# Editing a minibinder against an OmpR family regulator

The starting design is a helical minibinder of 94 residues that rests mainly its fourth and fifth helices against the target, a DNA-binding response regulator of the OmpR family from Luteibacter. All structures and effects on binding here are computed, not measured.

Target sequence: MSVSERILEGRSVLLLEDEEMLAMLLEDRLVDAGATVVHVFGKVRDALSFLGSNGVDLAIVDVNVAGEAGELVGEVLADKGIPFVFSSGYDESGMDERWRNWPALRKPYGSSELTVALRQLVEGRPPAPLT

Starting binder sequence: GLTREEARDLALDLFFELFPELGERGSGAAREIAARAYDRLVDREPDFRESVPDLVERADPEPHELSPALREVYERDPEEFMVVALRYLARRAR

Here is the predicted structure of the unmutated complex.
């Protein structure tokens, strides 16, 4: 058994992903990385409602969630100073310019890409969105 | 009751009903990987083990399209994919 890096030890995570099996996979990977709680949402409005009354330590935000713009959740997370990465099936030219330098995972991505992104979130400062 | 091996075979049949494009006839590799994923779940995860009777008795999956993201998971780590798919089947059988 390798000593897995539990980079998310003691942390809560918000996951915005509408594809149920992919959400289950990502949840498993986050728990394996040490996450105490993973809050999974398949709709932008549910994630926004949750953030209106709750916080998380970090997030993974799909850019297009059941036809809704995940960037709206990103705006709230950035305002709260919560580190997060976007998950996108689009190139960066399809996102608002303010997010040009924001961390992103291009779908399809594997476990190693996710781990690198999570480590950067935990160990680095969240980048500010460009306005 | 079902033996351990009979339950496994039924669960693997359900997996290939869920993702028929992965169930190549004449290919033993995918089924062997699925068997390892199943055995790992039964041996190491009490919640999955306790779900097996519902899974084999009640699951009735419709074929699921393999999105580009899910296909990448399968191609890079087919055992991880099968672990998640078996949990998905068990969850929906409840």
């Amino acid at each position: 058994m390798s000593v897995s890096e539990r980079i998310l030890e003691g942390r809560s995570v918000l996951l915005l992903e509408d594809e149920e099996m992919l959400a289950m996979l990502l949840e498993d990977r986050l728990v394996d990385a040490g996450a105490t709680v993973v809050h999974v949402f398949g709709k932008v409005r549910d994630a926004l409602s949750f953030l209106g009354s709750n916080g998380v330590d970090l997030a993974i935000v799909d850019v297009n969630v059941a036809g809704e713009a995940g960037e709206l959740v990103g705006e709230v997370l950035a305002d709260k100073g919560i580190p997060f990465v976007f998950s996108s099936g689009y190139d960066e030219s399809g996102m608002d310019e303010r997010w040009r330098n924001w961390p992103a995972l291009r779908k399809p991505y594997g476990s190693s890409e996710l781990t690198v992104a999570l480590r950067q979130l935990v160990e680095g400062r969240p980048p500010a969105p460009l306005t | 009751g079902l033996t351990r091996e009979e339950a496994r075979d039924l669960a693997l049949d359900l997996f290939f009903e869920l993702f028929p494009e992965l169930g190549e006839r004449g290919s033993g590799a995918a089924r062997e990987i699925a068997a390892r994923a199943y055995d790992r779940l039964v041996d190491r995860e009490p919640d999955f083990r306790e779900s097996v009777p519902d899974l084999v008795e009640r699951a009735d999956p419709e074929p699921h399209e393999l999105s580009p993201a899910l296909r990448e998971v399968y191609e890079r780590d087919p055992e991880e994919f099968m672990v998640v798919a078996l949990r998905y089947l068990a969850r929906r059988a409840r």

The binder's Phe19, Leu70, Phe81, Val84 and Tyr88 gather around the target's Met21, which forms a nonpolar patch with Met24 and Leu25. Around it, binder Arg76, Glu80, Arg87 and Arg92 make salt bridges to target Glu113, Arg29, Asp28 and Glu20, respectively. Each mutant is made from, and compared with, the reference: the best binder so far, initially the starting design.

1. What does Glu72Val/Ala85Asp/Arg87Trp do to the complex? It is predicted to destabilize it severely. In the reference, Glu72 rests on the target's Pro108, Ala85 grazes its Met21, and Arg87 pairs with its Asp28. The mutant cannot be placed reliably, so its contacts are unknown. Putting a carboxylate near methionine and removing an aspartate's positive partner are both plausible costs.

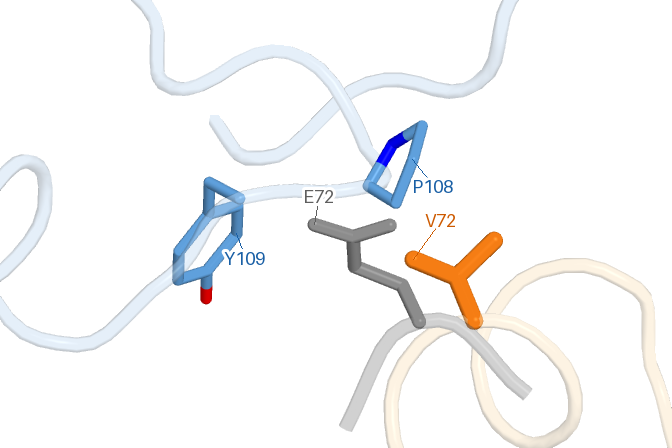
Glu72Val beside target Pro108 and Tyr109, with the old side chain in gray, the new one in orange and target residues in blue. The close-ups each come from a single predicted structure, whose polar contacts are dashed; some don't hold up in repeat predictions, and the text doesn't count them.

2. How does Ser67Tyr/Val73Met/Glu80Leu compare with the reference? It underperforms in silico. Met73 settles against the target's Leu22 and Leu25, where valine only skims Leu25. However, Tyr67 trades a hydrogen bond to target Glu19 for simple packing, and Leu80 loses the salt bridge to target Arg29 and most contact with Leu25. The added nonpolar contact apparently does not make up for the other changes.

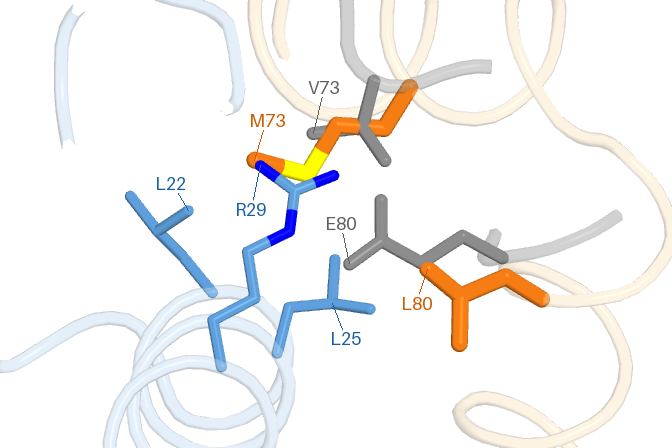
Val73Met and Glu80Leu with target Leu22, Leu25 and Arg29.

3. Does Val73Leu/Arg91Tyr help? No, the pair is predicted to destabilize the complex. Leu73 meets the target's Leu25 more fully than valine does, but Tyr91 gives up arginine's packing on target Met24 and only brushes Glu20. The binder's Arg92 also loses its salt bridge to that glutamate, so the cost may lie at the end of helix 5.

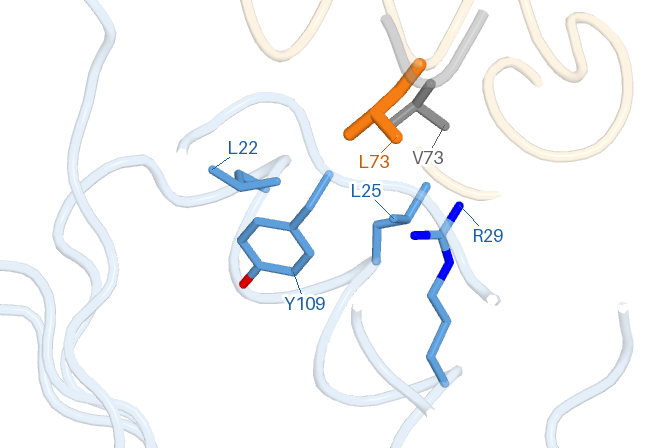
Val73Leu among target Leu22, Leu25, Arg29 and Tyr109.

4. What follows from Leu70Lys/Glu80Tyr/Arg87His? The mutant underperforms by a wide margin in silico, with no dependable arrangement on the target. In the reference, Leu70 lies against target Glu19 and Met21, while Glu80 and Arg87 pair with target Arg29 and Asp28. The edits bring a charge to the nonpolar patch and remove complementary charges around it, either of which could contribute.

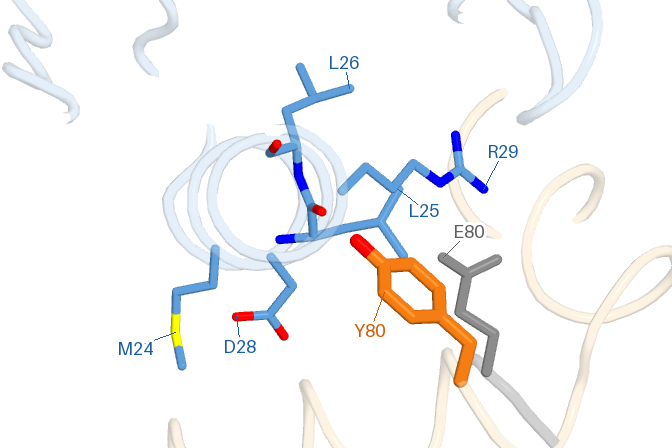
Glu80Tyr, overlaid on the reference's pose, near target Leu25, Asp28 and Arg29.

5. How does Val84Phe/Arg92Asn fare? The model predicts a less stable complex. Phe84 keeps valine's contacts with target Met21 and Leu25 and adds Met24, and the binder's His64 now reaches Met21. Against that, Asn92 loses the salt bridge to target Glu20, and binder Glu80 comes away from Leu25. The ring may crowd its neighbors, or the missing charge may matter more.

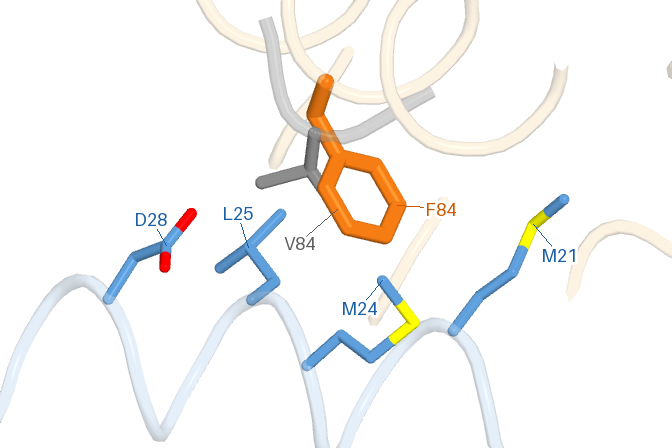
Val84Phe with target Met21, Met24, Leu25 and Asp28.

6. What is the effect of Glu72Ala/Ala85Asp? It is predicted to destabilize the complex greatly. Ala72 preserves the contact with target Pro108, while Asp85 presses on target Met21, which alanine hardly reaches. Binder Arg92 also parts from target Glu20. A likely cause is the aspartate, since a carboxylate held against a nonpolar side chain sheds water without gaining a polar partner.

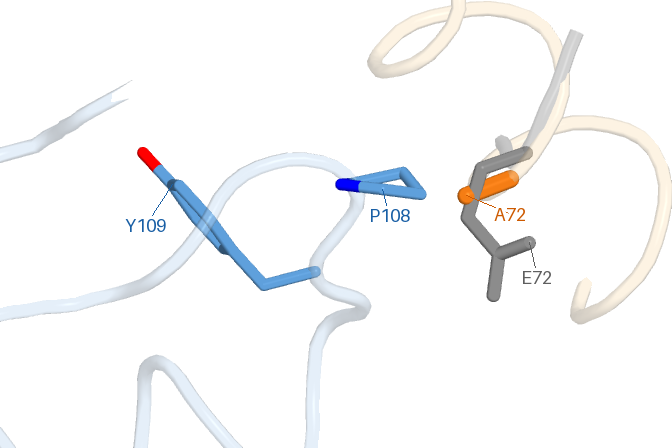
Glu72Ala beside target Pro108 and Tyr109.

7. Where does Glu17Asp/Ala69Glu stand? It is about level with the reference in silico and is not kept. Position 17 has no lasting target contact either way. Ala69 lightly touches target Leu22 and Pro108, whereas Glu69 lies against Leu22 and Lys107 but approaches the like charge of target Glu19. Binder Arg87 gains contact with target Met24 as binder Arg92 loses its salt bridge, so gains and losses may cancel.

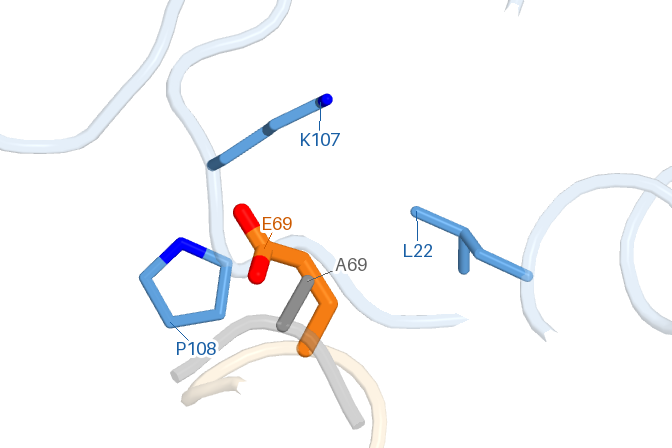
Ala69Glu with target Leu22, Lys107 and Pro108.

8. Is Glu80Leu/Phe81Trp an improvement? No, it underperforms in silico. Trp81 extends phenylalanine's contact with target Met21 to Leu25, and binder Val84 gains target Met24. Leu80, though, loses the salt bridge to target Arg29 and only skims Leu25 and Asp28. Either that loss or the bulk of tryptophan could outweigh the extra packing.

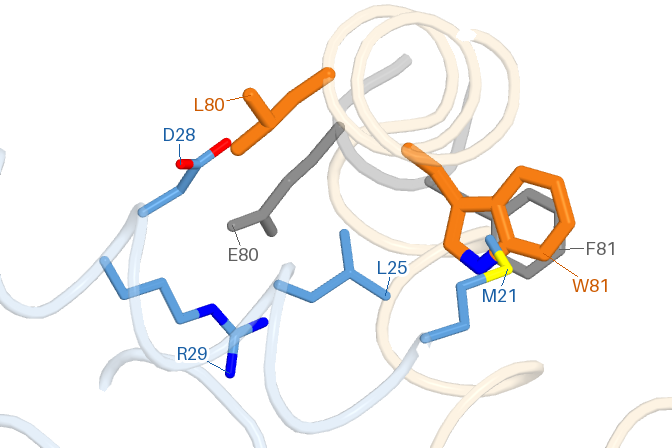
Glu80Leu and Phe81Trp with target Met21, Leu25, Asp28 and Arg29.

9. What happens with Ser67Thr/Glu72Lys/Arg87Leu? Together these edits are predicted to destabilize the complex. Lys72 still rests on target Pro108 despite the reversed charge. Thr67 retains a hydroxyl but loses serine's hydrogen bond to target Glu19, and Leu87 exchanges the salt bridge to target Asp28 for a faint touch on Met24. The lost polar links are the likeliest explanation.

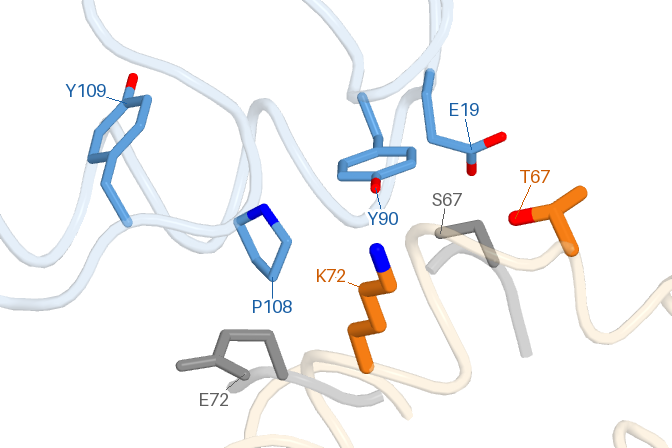
Glu72Lys and Ser67Thr with target Glu19, Tyr90, Pro108 and Tyr109.

10. How does the complex respond to His64Arg/Glu80Met? Its predicted stability is essentially unchanged, and the reference stays. Arg64 loses histidine's slight contact with target Glu19. Met80 only grazes target Leu25 and cannot pair with Arg29, and binder Arg76 loses its bridge to target Glu113. The contacts do not explain why this costs so little, but the result cautions against blaming position 80 alone for mutants 2 and 8.

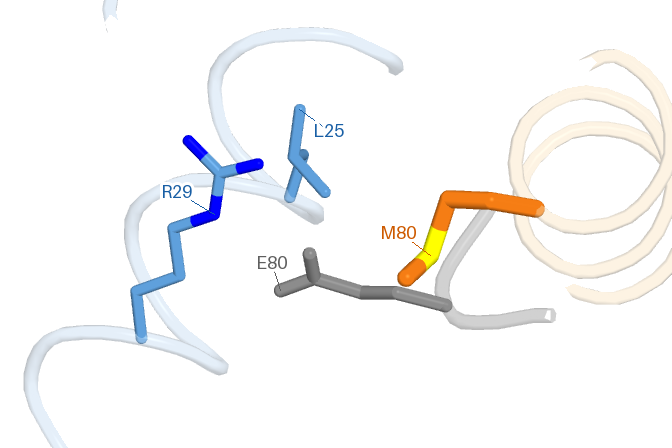
Glu80Met beside target Leu25 and Arg29.

11. What comes of Leu70Val/Val84Ile/Arg91Tyr? In silico, the mutant underperforms. The shorter Val70 keeps target Glu19 but loses Met21. Ile84 also leaves Met21, holding target Leu25 and adding Met24 and Asp28, while Tyr91 retains little of arginine's contact with Met24. Even conservative swaps can strip packing from the central methionine, which may account for the decline.

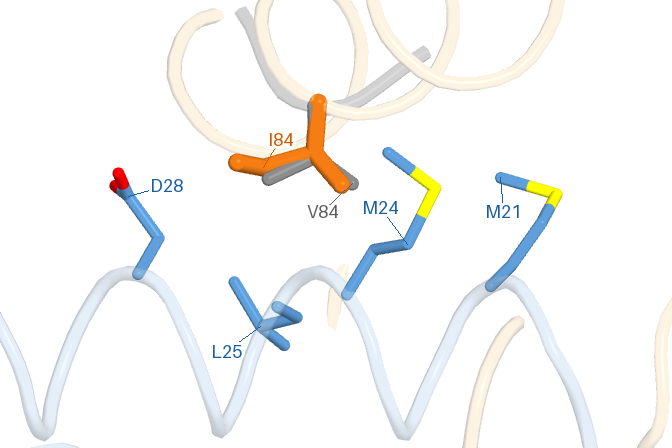
Val84Ile with target Met21, Met24, Leu25 and Asp28.

12. Does the binder benefit from Glu72Met/Ala85Arg? No, a large destabilization is predicted. Met72 adds target Tyr109 to the existing Pro108 contact, and binder Ala69 closes on that proline. But Arg85 pushes against target Met21, binder Phe19 loses its contact there, and binder Arg92 separates from target Glu20. Since mutants with either charge at 85 fare badly, the site probably needs something small and neutral.

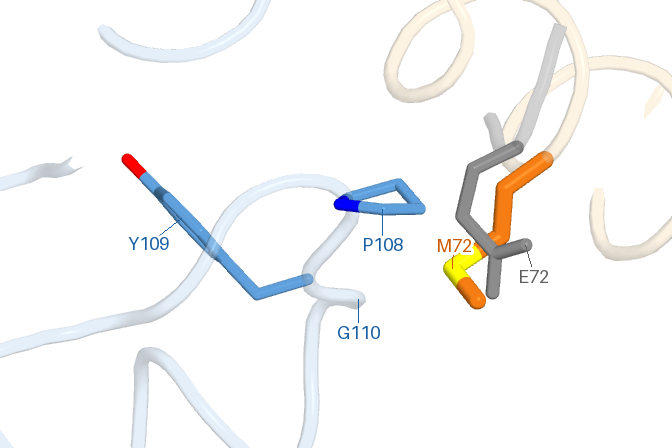
Glu72Met beside target Pro108, Tyr109 and Gly110.

13. How does Phe19Leu/Ala85Asp perform? It heavily underperforms in silico, and its position on the target is too uncertain to read contacts from. Both edits border target Met21, which Phe19 touches fully and Ala85 marginally in the reference. The result fits the other Asp85 mutants, although losing the aromatic ring may add to the damage.

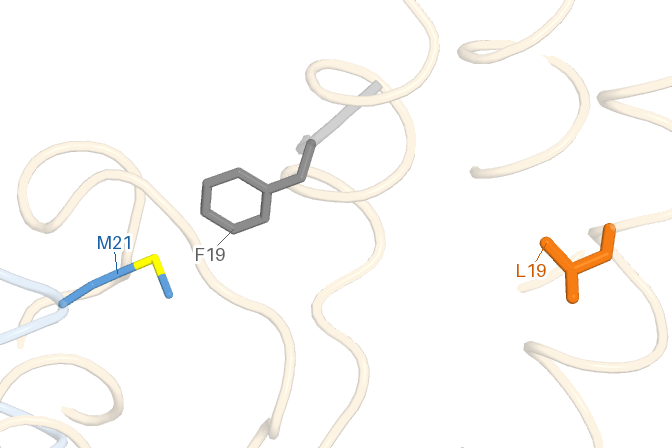
Phe19Leu, overlaid on the reference's pose, near target Met21.

14. What does Leu70Thr/Tyr88Arg bring? It is predicted to destabilize the complex sharply, and no trustworthy bound structure emerges. In the reference, Leu70 covers target Glu19 and Met21, and Tyr88 spans target Glu20, Met21 and Met24. A short polar residue and a flexible charged one presumably cannot replace that broad nonpolar cover, even with acidic partners nearby.

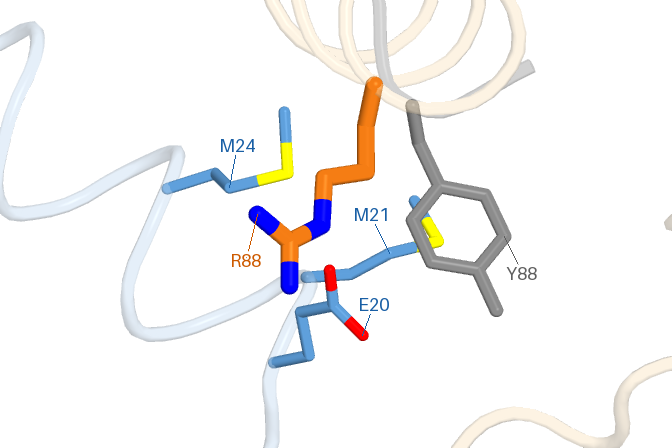
Tyr88Arg, overlaid on the reference's pose, near target Glu20, Met21 and Met24.

15. How does Ala69Val/Glu72Ala/Val73Thr fare? It outperforms in silico and becomes the reference. Val69 lies against target Lys107, where alanine only skims Leu22 and Pro108. Ala72 keeps target Pro108, and Thr73 stays in light contact with Leu25, now brushing Leu22 and Pro108 too. Elsewhere, binder Arg44 gains a salt bridge to target Asp32, and binder Val84 and Arg87 reach target Met24. Compact side chains on helix 4 may let the whole binder seat better, though no single edit can be credited. The presence of Ala72 here also points to Asp85 as the problem in mutant 6.

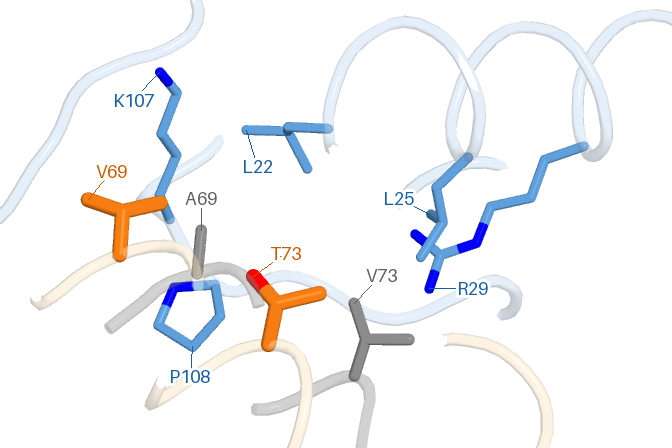
Ala69Val and Val73Thr with target Leu22, Leu25, Lys107 and Pro108.

16. What does Glu50Arg/His64Ile do to this reference? The pair is predicted to stabilize the complex, and both edits are carried forward. Position 50, on helix 3, has no persistent target contact before or after. In the loop, Ile64 just reaches target Met21, whereas His64 in this reference makes no steady contact. A nonpolar touch there, or a more positive binder facing an acidic surface, could help, but the contacts alone explain little.

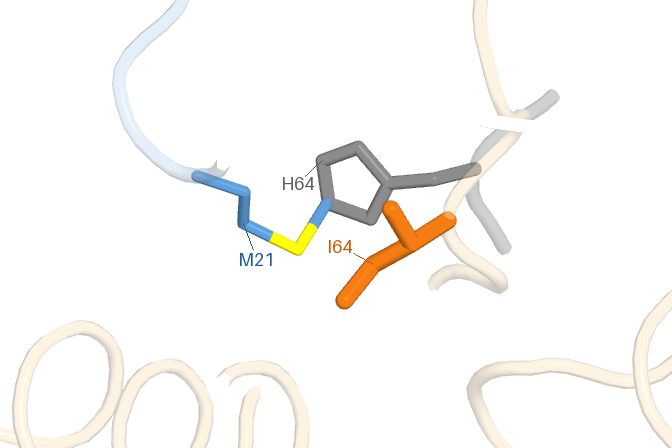
His64Ile beside target Met21.

17. What is the effect of Thr3Ser/Asp77Asn/Ala90Arg? The mutant roughly matches the reference in silico and is not adopted. Positions 3 and 77 lie in loops and 90 in helix 5, and none engages the target consistently with either side chain. These edits also make the binder more positive, which suggests that adding positive charge is not enough in itself.

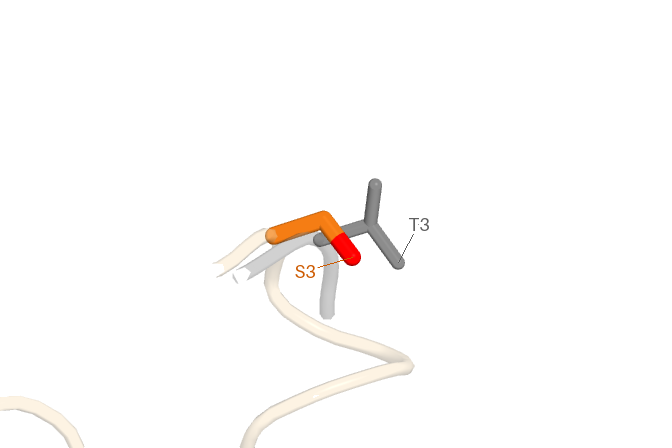
Thr3Ser, with no target residue near enough to be drawn.

18. How does Arg76Glu/Arg91Asn compare? It is predicted to destabilize the complex, so the reference stands. Arg76 hydrogen-bonds to the backbone of target Pro108, lies against Tyr109 and pairs with Glu113, whereas Glu76 merely rests on target Gly110. Arg91 pairs with target Glu20 and covers Met24, while Asn91 keeps only a trace of the latter contact. Arginine's reach and positive charge seem to suit these sites, although the two edits cannot be separated.

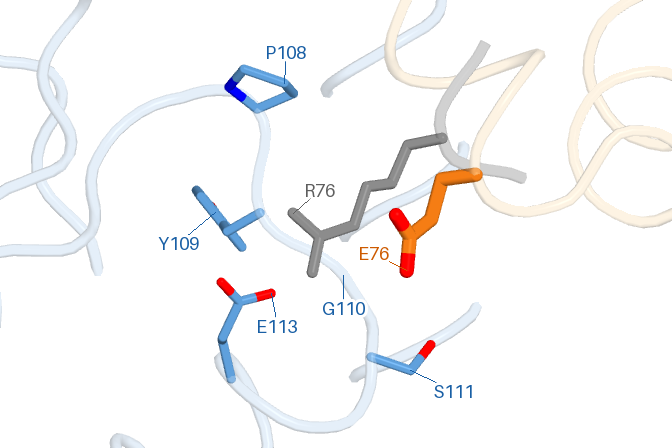
Arg76Glu with target Pro108, Tyr109, Gly110 and Glu113.

The best design overall is mutant 16, which carries Glu50Arg/His64Ile/Ala69Val/Glu72Ala/Val73Thr. It far outperforms the starting design in silico, and its interface is modelled with confidence.

Final binder sequence: GLTREEARDLALDLFFELFPELGERGSGAAREIAARAYDRLVDREPDFRRSVPDLVERADPEPIELSPVLRATYERDPEEFMVVALRYLARRAR

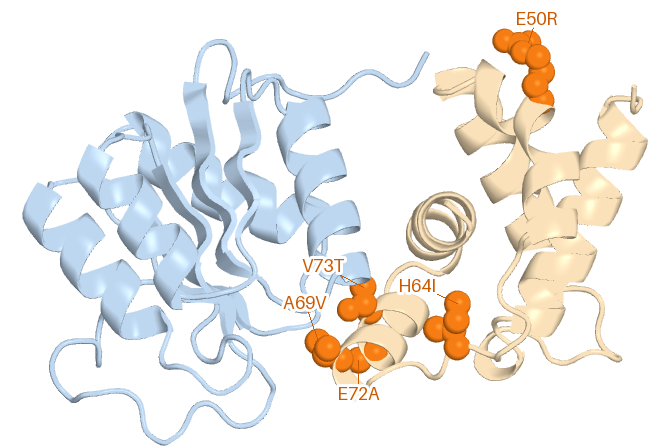
The final complex, with the target in pale blue, the binder in pale orange and side chains that differ from the start as orange spheres.

For this target, the predictions favor a close nonpolar fit around its Met21, Met24 and Leu25. The binder supplies this with aromatic rings at 19 and 88, leucine at 70 and valine at 84. Around that core, they favor partners for the target's acidic residues: binder Ser67 for Glu19, and binder arginines at 44, 76, 87 and 91 for Asp32, Glu113, Asp28 and Glu20, respectively. Binder Glu80 pairs with target Arg29 but appears more replaceable. On helix 4, the compact set of Val69, Ala72 and Thr73 is favored opposite the target's Lys107, Pro108 and neighboring leucines.

Because every mutant combines edits, preferences at single positions remain inferences. The predictions weigh most heavily against charged or polar replacements beside the target's Met21, at binder positions 70, 88 and especially 85, where alanine is the safest choice. They also give no support to added bulk at 73, 81 or 84, at least when it comes with the loss of polar links or of existing packing on that methionine.